Side-chain swaps in a minibinder against ribonuclease VapC

The starting design is a 65-residue minibinder with two helices that lie against ribonuclease VapC from Verrucomicrobiota. All structures and binding effects here are computed, not measured.

Target sequence: MSSDVRFLDSSVVIRHFREGGSVSKRLESFAGLYLSSVALGELYSGANRSARPAENLAQIAAFITGVTIIVVDAETAKHYGQISAQLAAQGTPIPQNDLWIAACARQWGLTLATTDPHYTRIAGLSYEMW

Starting design: MSEDEKQRALDKIELKHLKDHLEDVEELKEEAEEEGVDESVIRKIKSIIKKIRRLIKKMKKKLAQ

Predicted complex (target, then binder):
């Protein structure tokens, strides 16, 4: 079950948009894809600042049609607080958006697919480097 | 939470996402039309709307079981 789904961060989605090929094929192989509303916000920021906002927004719309969007809720905040305290104790802070994305993935027990090594620092998070 | 309960909760989240997404993409279409965006982009947006409607039907069926 969990081995056939992936929770995505924005770095993997951006790679899919830019490179296609093996990244896109790998994404298609999973039975389910999940994306946090935080990562979606990063994608929207890039599209709205681009030279062709309507075209890039349509690209995002096409992509998230096949992806389940996970929103931040009070349970996510509990995971966020635990992770934040852990990382502070270790002296290994990560960017706030990455922390929210990790909290979402951990809340649902989903493997986070990412290109960013920051997530290796987080206890209880299943991750996969792409 | 059992694996079945987790999957059902995730499926309900997906249905809510698809319904919200349909509204958002319909709005995107209206904005793109007002801005005079290229017709090929408008056609892509319309195709996405059709796909979303099909997926909503499919997910409602799944959750009705």
């Amino acid at each position: 079950m969990s081995s056939d789904v992936r929770f995505l961060d924005s770095s993997v989605v951006i790679r899919h948009f830019r490179e296609g090929g093996s990244v896109s094929k790998r994404l298609e192989s999973f039975a389910g894809l999940y994306l946090s509303s935080v990562a979606l916000g990063e994608l929207y920021s890039g599209a709205n600042r681009s030279a062709r906002p309507a075209e890039n927004l349509a690209q995002i719309a096409a992509f998230i049609t096949g992806v389940t969007i996970i929103v931040v809720d009070a349970e996510t905040a509990k995971h966020y607080g635990q992770i934040s305290a852990q990382l502070a104790a270790q002296g290994t802070p990560i960017p706030q958006n990455d922390l929210w994305i990790a909290a979402c993935a951990r809340q649902w027990g989903l493997t986070l697919a990412t290109t960013d090594p920051h997530y290796t620092r987080i206890a209880g998070l299943s991750y996969e480097m792409w | 939470m059992s694996e079945d309960e987790k999957q059902r909760a995730l499926d309900k989240i997906e249905l809510k996402h698809l319904k919200d997404h349909l509204e958002d993409v319909e709005e995107l279409k209206e904005e793109a039309e007002e801005e005079g965006v290229d017709e090929s982009v408008i056609r892509k947006i319309k195709s996405i709307i059709k796909k979303i409607r099909r997926l909503i039907k499919k997910m409602k069926k799944k959750l009705a079981q």

The binder's first helix runs from target Trp108 and Tyr34, across the strand holding Thr68, to the target helix bearing Leu57, Ala61 and Thr65. Its second helix follows that same target helix from Ala54 to Thr65. Every swap is in the binder, and each mutant is compared with the parent sequence, the best design so far.

Problem. A mutant has serine in place of Ala9, aspartate in place of Glu14 and phenylalanine in place of His21. Ala9 touches target Trp108, Glu14 hydrogen-bonds to target Thr68, and His21 to target Thr65 and the Ala61 backbone. Is this beneficial, detrimental or neutral?

Solution. Strongly detrimental, by prediction. Ser9 and Asp14 keep the old contacts, but Phe21 cannot form histidine's hydrogen bonds, and binder His17 loses target Ile64. Binder Lys51 gains a bond to Thr65, which apparently does not compensate.

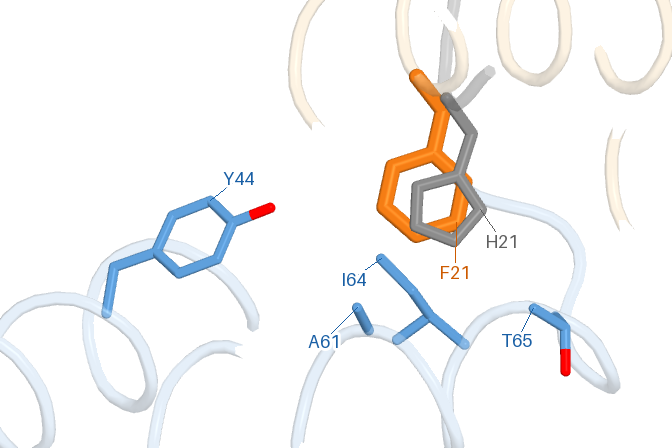
Phenylalanine in place of His21 near target Ala61, Ile64 and Thr65, with the old side chain gray, the new orange and the target blue. Dashes in these pictures mark polar contacts in a single prediction; the discussion ignores those that don't recur across predictions.

Problem. How does tyrosine in place of His21, which nestles against target Ala61, Ile64 and Thr65, affect the favourability of binding?

Solution. Predicted favourability drops sharply, and the mutant finds no reliable pose. The longer ring probably cannot reproduce histidine's fit and hydrogen bonds.

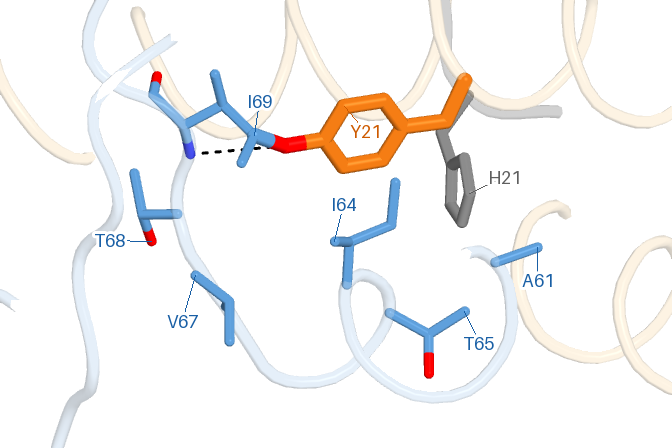
Tyrosine in place of His21, with target Ala61, Ile64 and Thr65.

Problem. Take valine in place of Ile13, asparagine in place of Leu28 and histidine in place of Leu55. The originals touch target Ile70 and Trp108, Leu57, and Thr65, respectively. Would binding be weaker or stronger?

Solution. Much weaker, most likely, with no dependable placement. Making two nonpolar contacts polar may be the cause, though no swap is isolated.

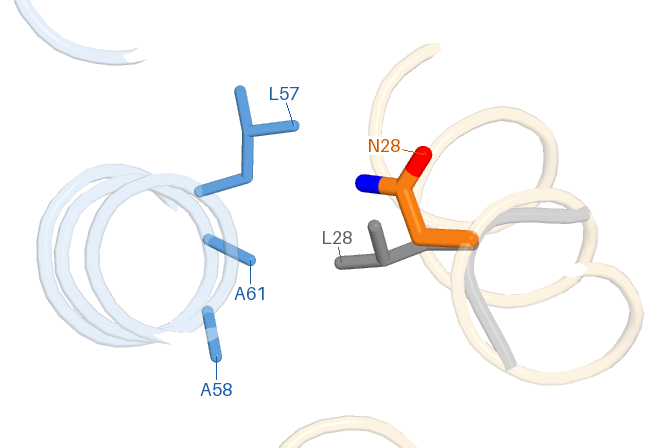
Asparagine in place of Leu28, laid onto the parent's pose beside target Leu57, Ala58 and Ala61.

Problem. Consider glutamate in place of Leu10, arginine in place of Glu14, valine in place of Leu28 and arginine in place of Lys51. The originals meet target Tyr34 and Trp108, Thr68, Leu57, and Thr65, respectively. May I ask whether this reduces the binder's hold?

Solution. Yes, the predicted hold is greatly reduced, and the pose is uncertain. A charge against the target's aromatic rings is one suspect, and a shorter residue 28 is another.

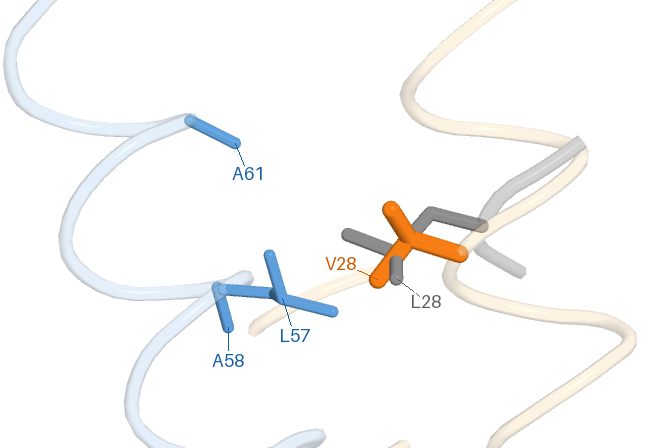
Valine in place of Leu28, with target Leu57, Ala58 and Ala61.

Problem. Predict target engagement with arginine in place of Lys16, asparagine in place of His21, glutamine in place of Lys44 and alanine in place of Ile52. Neither lysine has a steady contact, while His21 and Ile52 both meet target Thr65.

Solution. Probably far weaker engagement, as no convincing complex forms. Shrinking both of those partners of Thr65 may undermine the centre of the interface.

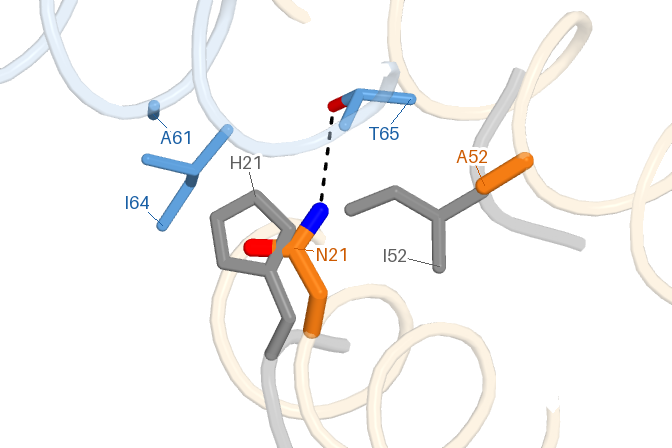
Asparagine in place of His21 and alanine in place of Ile52, with target Ala61, Ile64 and Thr65.

Problem. Label alanine in place of Leu28, which rests against target Leu57, as beneficial, detrimental or neutral.

Solution. Highly detrimental in the model. Ala28 makes no steady contact, and binder Ile45 and Ile48 lose target Ala58 and Ala61, respectively. Leucine's bulk seems to help seat the second helix too.

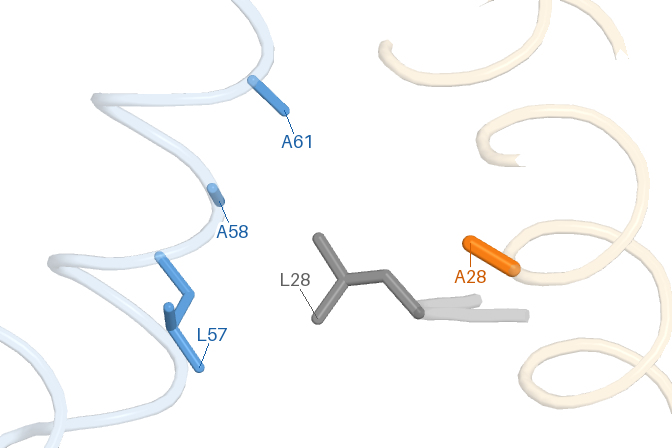
Alanine in place of Leu28, with target Leu57, Ala58 and Ala61.

Problem. What happens to the favourability of binding with arginine alone in place of Glu14, which hydrogen-bonds to target Thr68?

Solution. It is predicted to rise greatly, and this mutant becomes the parent sequence. Arg14 still touches Thr68 and now hydrogen-bonds to the backbone of target Thr65 and Val67. Its long side chain and guanidinium tip suit exposed carbonyls, apparently outweighing the lost contacts of binder Gln7 and Leu55. The earlier mutant containing Arg14 therefore probably suffered from its other swaps.

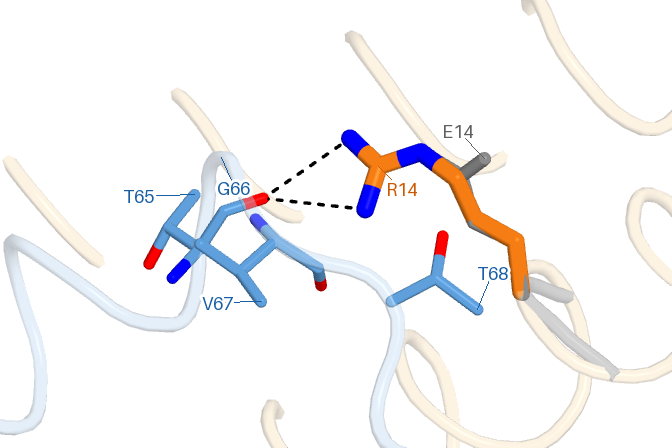
Arginine in place of Glu14, with target Thr65, Gly66, Val67 and Thr68.

Problem. Take alanine in place of Ile13, threonine in place of Asp24, glutamate in place of Arg43 and phenylalanine in place of Lys44. Ile13 touches target Thr68, Ile70 and Trp108, Lys44 grazes target Ala58, Gln59 and Ala62, and the others lack steady contacts. Would binding be weaker or stronger?

Solution. Stronger, most likely, and all four swaps join the parent sequence. Phe44 covers Ala58 and Ala62, whereas Ala13 and Thr24 only brush the target and Glu43 stays clear. A ring lying over small alanines may explain the gain, but it is not tested alone.

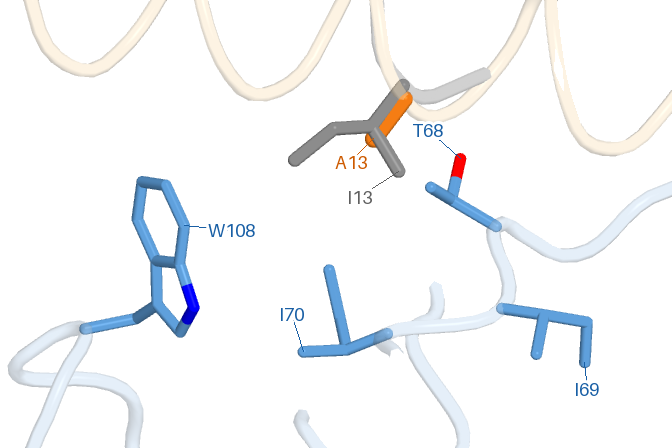
Alanine in place of Ile13, with target Thr68, Ile69, Ile70 and Trp108.

Problem. If I may ask, does asparagine in place of Val25, which only skims target Ala61, loosen the hold?

Solution. Yes, the computed hold is much reduced. Asn25 still skims Ala61, but binder Leu28 loses target Leu57 and Ala58, and binder Val41 loses target Glu55. Valine may support these neighbours in a way that polar asparagine cannot.

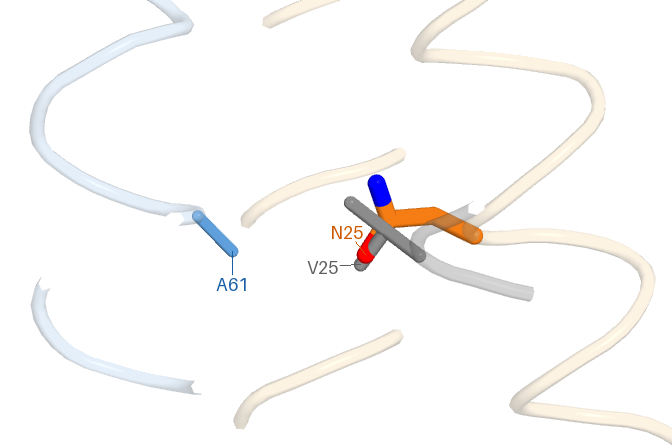
Asparagine in place of Val25, beside target Ala61.

Problem. Predict the consequence of glutamine in place of His21, alanine in place of Val25 and glutamate in place of Ile48. All three originals border target Ala61, and Ile48 also covers target Ala62.

Solution. Probably much weaker engagement, without a settled pose. Losing histidine and putting a charge against the alanines could each contribute.

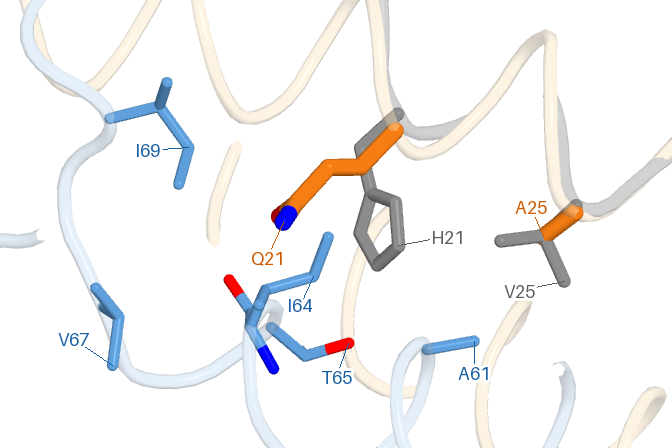
Glutamine in place of His21 and alanine in place of Val25, laid onto the parent's pose near target Ala61, Ile64 and Thr65.

Problem. Choose a label for glycine in place of Ala13, methionine in place of Phe44 and proline in place of Leu55: beneficial, detrimental or neutral. Phe44 covers target Ala58 and Ala62, while the others touch the target lightly.

Solution. Severely detrimental, by prediction, with no trustworthy pose. Glycine and proline both tend to destabilise helices, so the loss cannot be pinned on methionine.

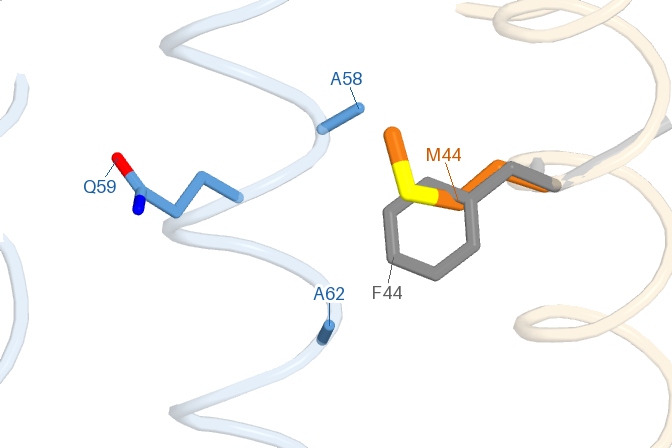
Methionine in place of Phe44, with target Ala58, Gln59 and Ala62.

Problem. How is favourability affected by alanine in place of Lys6, phenylalanine in place of Leu10 and tyrosine in place of Ile48? Lys6 hydrogen-bonds to the target's Trp108 backbone, Leu10 meets target Tyr34 and Trp108, and Ile48 meets target Ala61 and Ala62.

Solution. It falls steeply in the model, which cannot place the binder with confidence. Alanine cannot make lysine's bond, and the rings may crowd close-fitting sites.

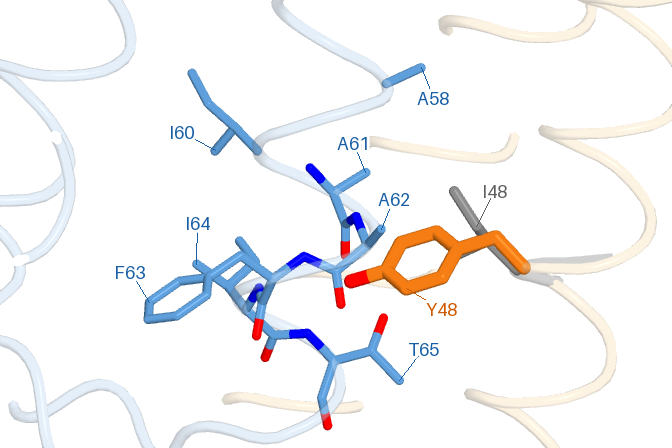
Tyrosine in place of Ile48, laid onto the parent's pose near target Ala61, Ala62 and Thr65.

Problem. Take glutamate in place of Lys12, serine in place of Glu31 and leucine in place of Val41. Only Val41 has a steady contact, with target Glu55. Would binding be weaker or stronger?

Solution. Stronger, most likely, and this becomes the parent sequence. Leu41 reaches target Ala54 as well as Glu55, while Glu12 and Ser31 remain off the interface. Leucine's extra reach is a plausible cause, although the charge changes could matter too.

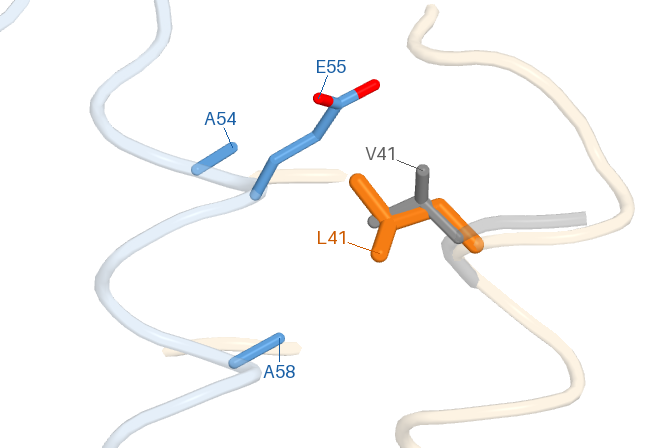
Leucine in place of Val41, with target Ala54, Glu55 and Ala58.

Problem. Consider isoleucine in place of Leu10, serine in place of Arg14, asparagine in place of Leu41 and leucine in place of Ile45. The originals meet target Tyr34 and Trp108, the Thr65 and Val67 backbone, Ala54 and Glu55, and Ala58, respectively. Might I ask whether the hold is reduced?

Solution. Yes, it is predicted to be far weaker. Ile10 loses Trp108, Ser14 bonds to target Thr68 instead of the backbone, and Asn41 makes only glancing contact. Leu45 keeps Ala58, but binder Leu28 loses it. These losses probably add up.

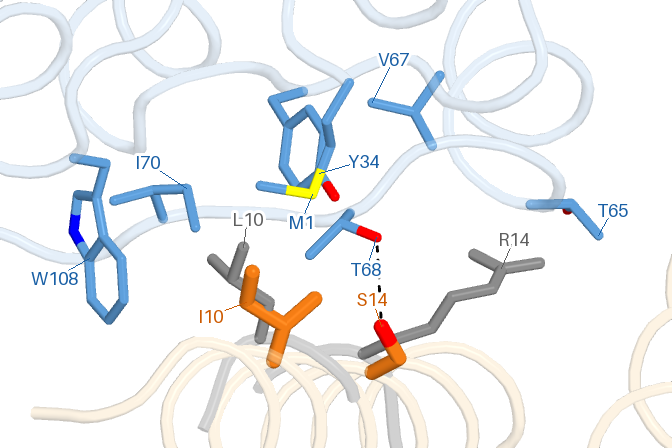
Isoleucine in place of Leu10 and serine in place of Arg14, with target Tyr34, Thr65, Val67, Thr68 and Trp108.

Problem. Predict engagement with lysine in place of Arg14, leucine in place of Lys51 and glutamate in place of Lys58. Arg14 bonds to the target backbone, Lys51 touches target Thr65, and Lys58 has no steady partner.

Solution. Probably weaker engagement. Leu51 keeps Thr65 and Glu58 stays clear, while Lys14 touches target Thr68 without the backbone bonds. This suggests that positive charge alone cannot replace arginine's guanidinium.

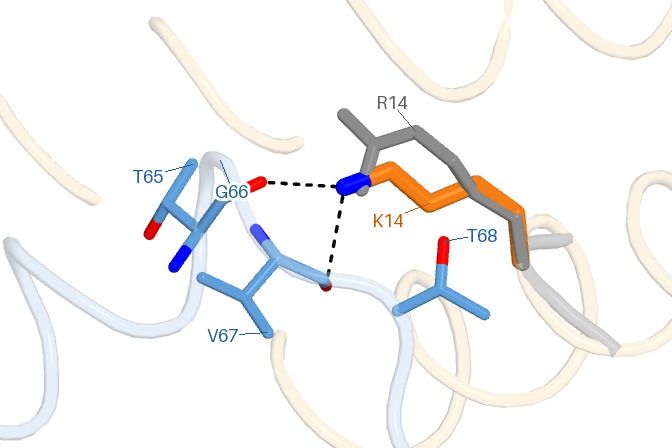
Lysine in place of Arg14, with target Thr65, Gly66, Val67 and Thr68.

Problem. Is isoleucine in place of Glu3, which just brushes target Met1, beneficial, detrimental or neutral?

Solution. About neutral, by prediction, so the parent sequence stays. Ile3 makes no steady contact, and this peripheral position seems to contribute little.

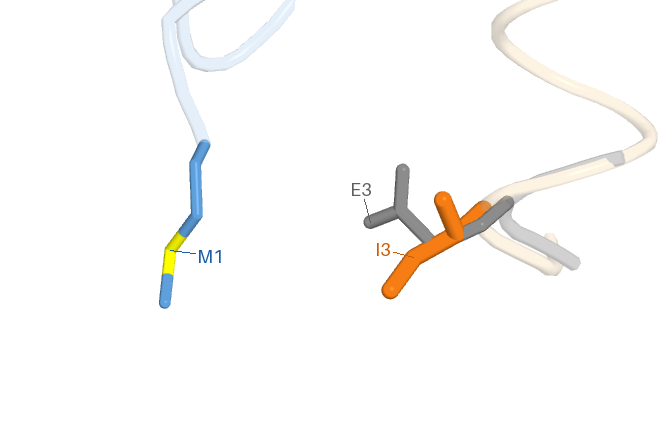
Isoleucine in place of Glu3, beside target Met1.

The best design carries Glu12, Ala13, Arg14, Thr24, Ser31, Leu41, Glu43 and Phe44. It has a confidently modelled interface and is predicted to bind far better than the start.

Final design: MSEDEKQRALDEARLKHLKDHLETVEELKESAEEEGVDESLIEFIKSIIKKIRRLIKKMKKKLAQ

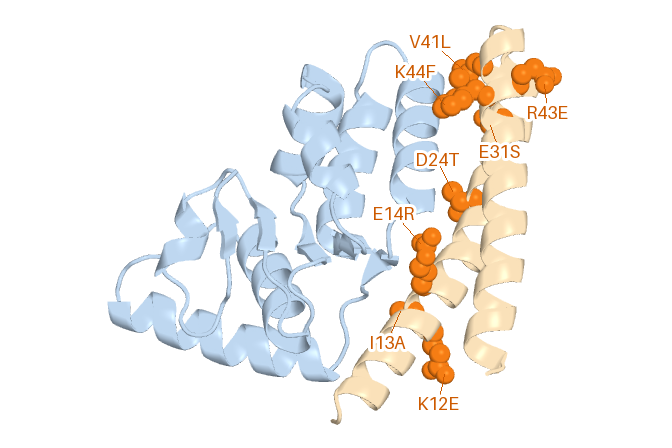
The final complex, with the target pale blue, the binder pale orange and side chains that differ from the start as orange spheres.

The predictions favor a binder that hydrogen-bonds to the target backbone from Ala61 to Val67, using Arg14, His17 and His21. Arginine is the best residue tried at 14, and every mutant replacing His21 fares much worse. They also favor nonpolar cover for the target helix from Ala54 to Thr65, supplied by Leu28, Leu41, Phe44, Ile45, Ile48 and Ile52, with Val25 in support. At the other end, binder Lys6, Ala9 and Leu10 gather around target Trp108.

The clearest things to avoid are tyrosine at 21, alanine at 28 and asparagine at 25. Mutants with charges or rings at 10 or 48, or with glycine and proline in the helices, also fare poorly, though that evidence comes only from combined swaps.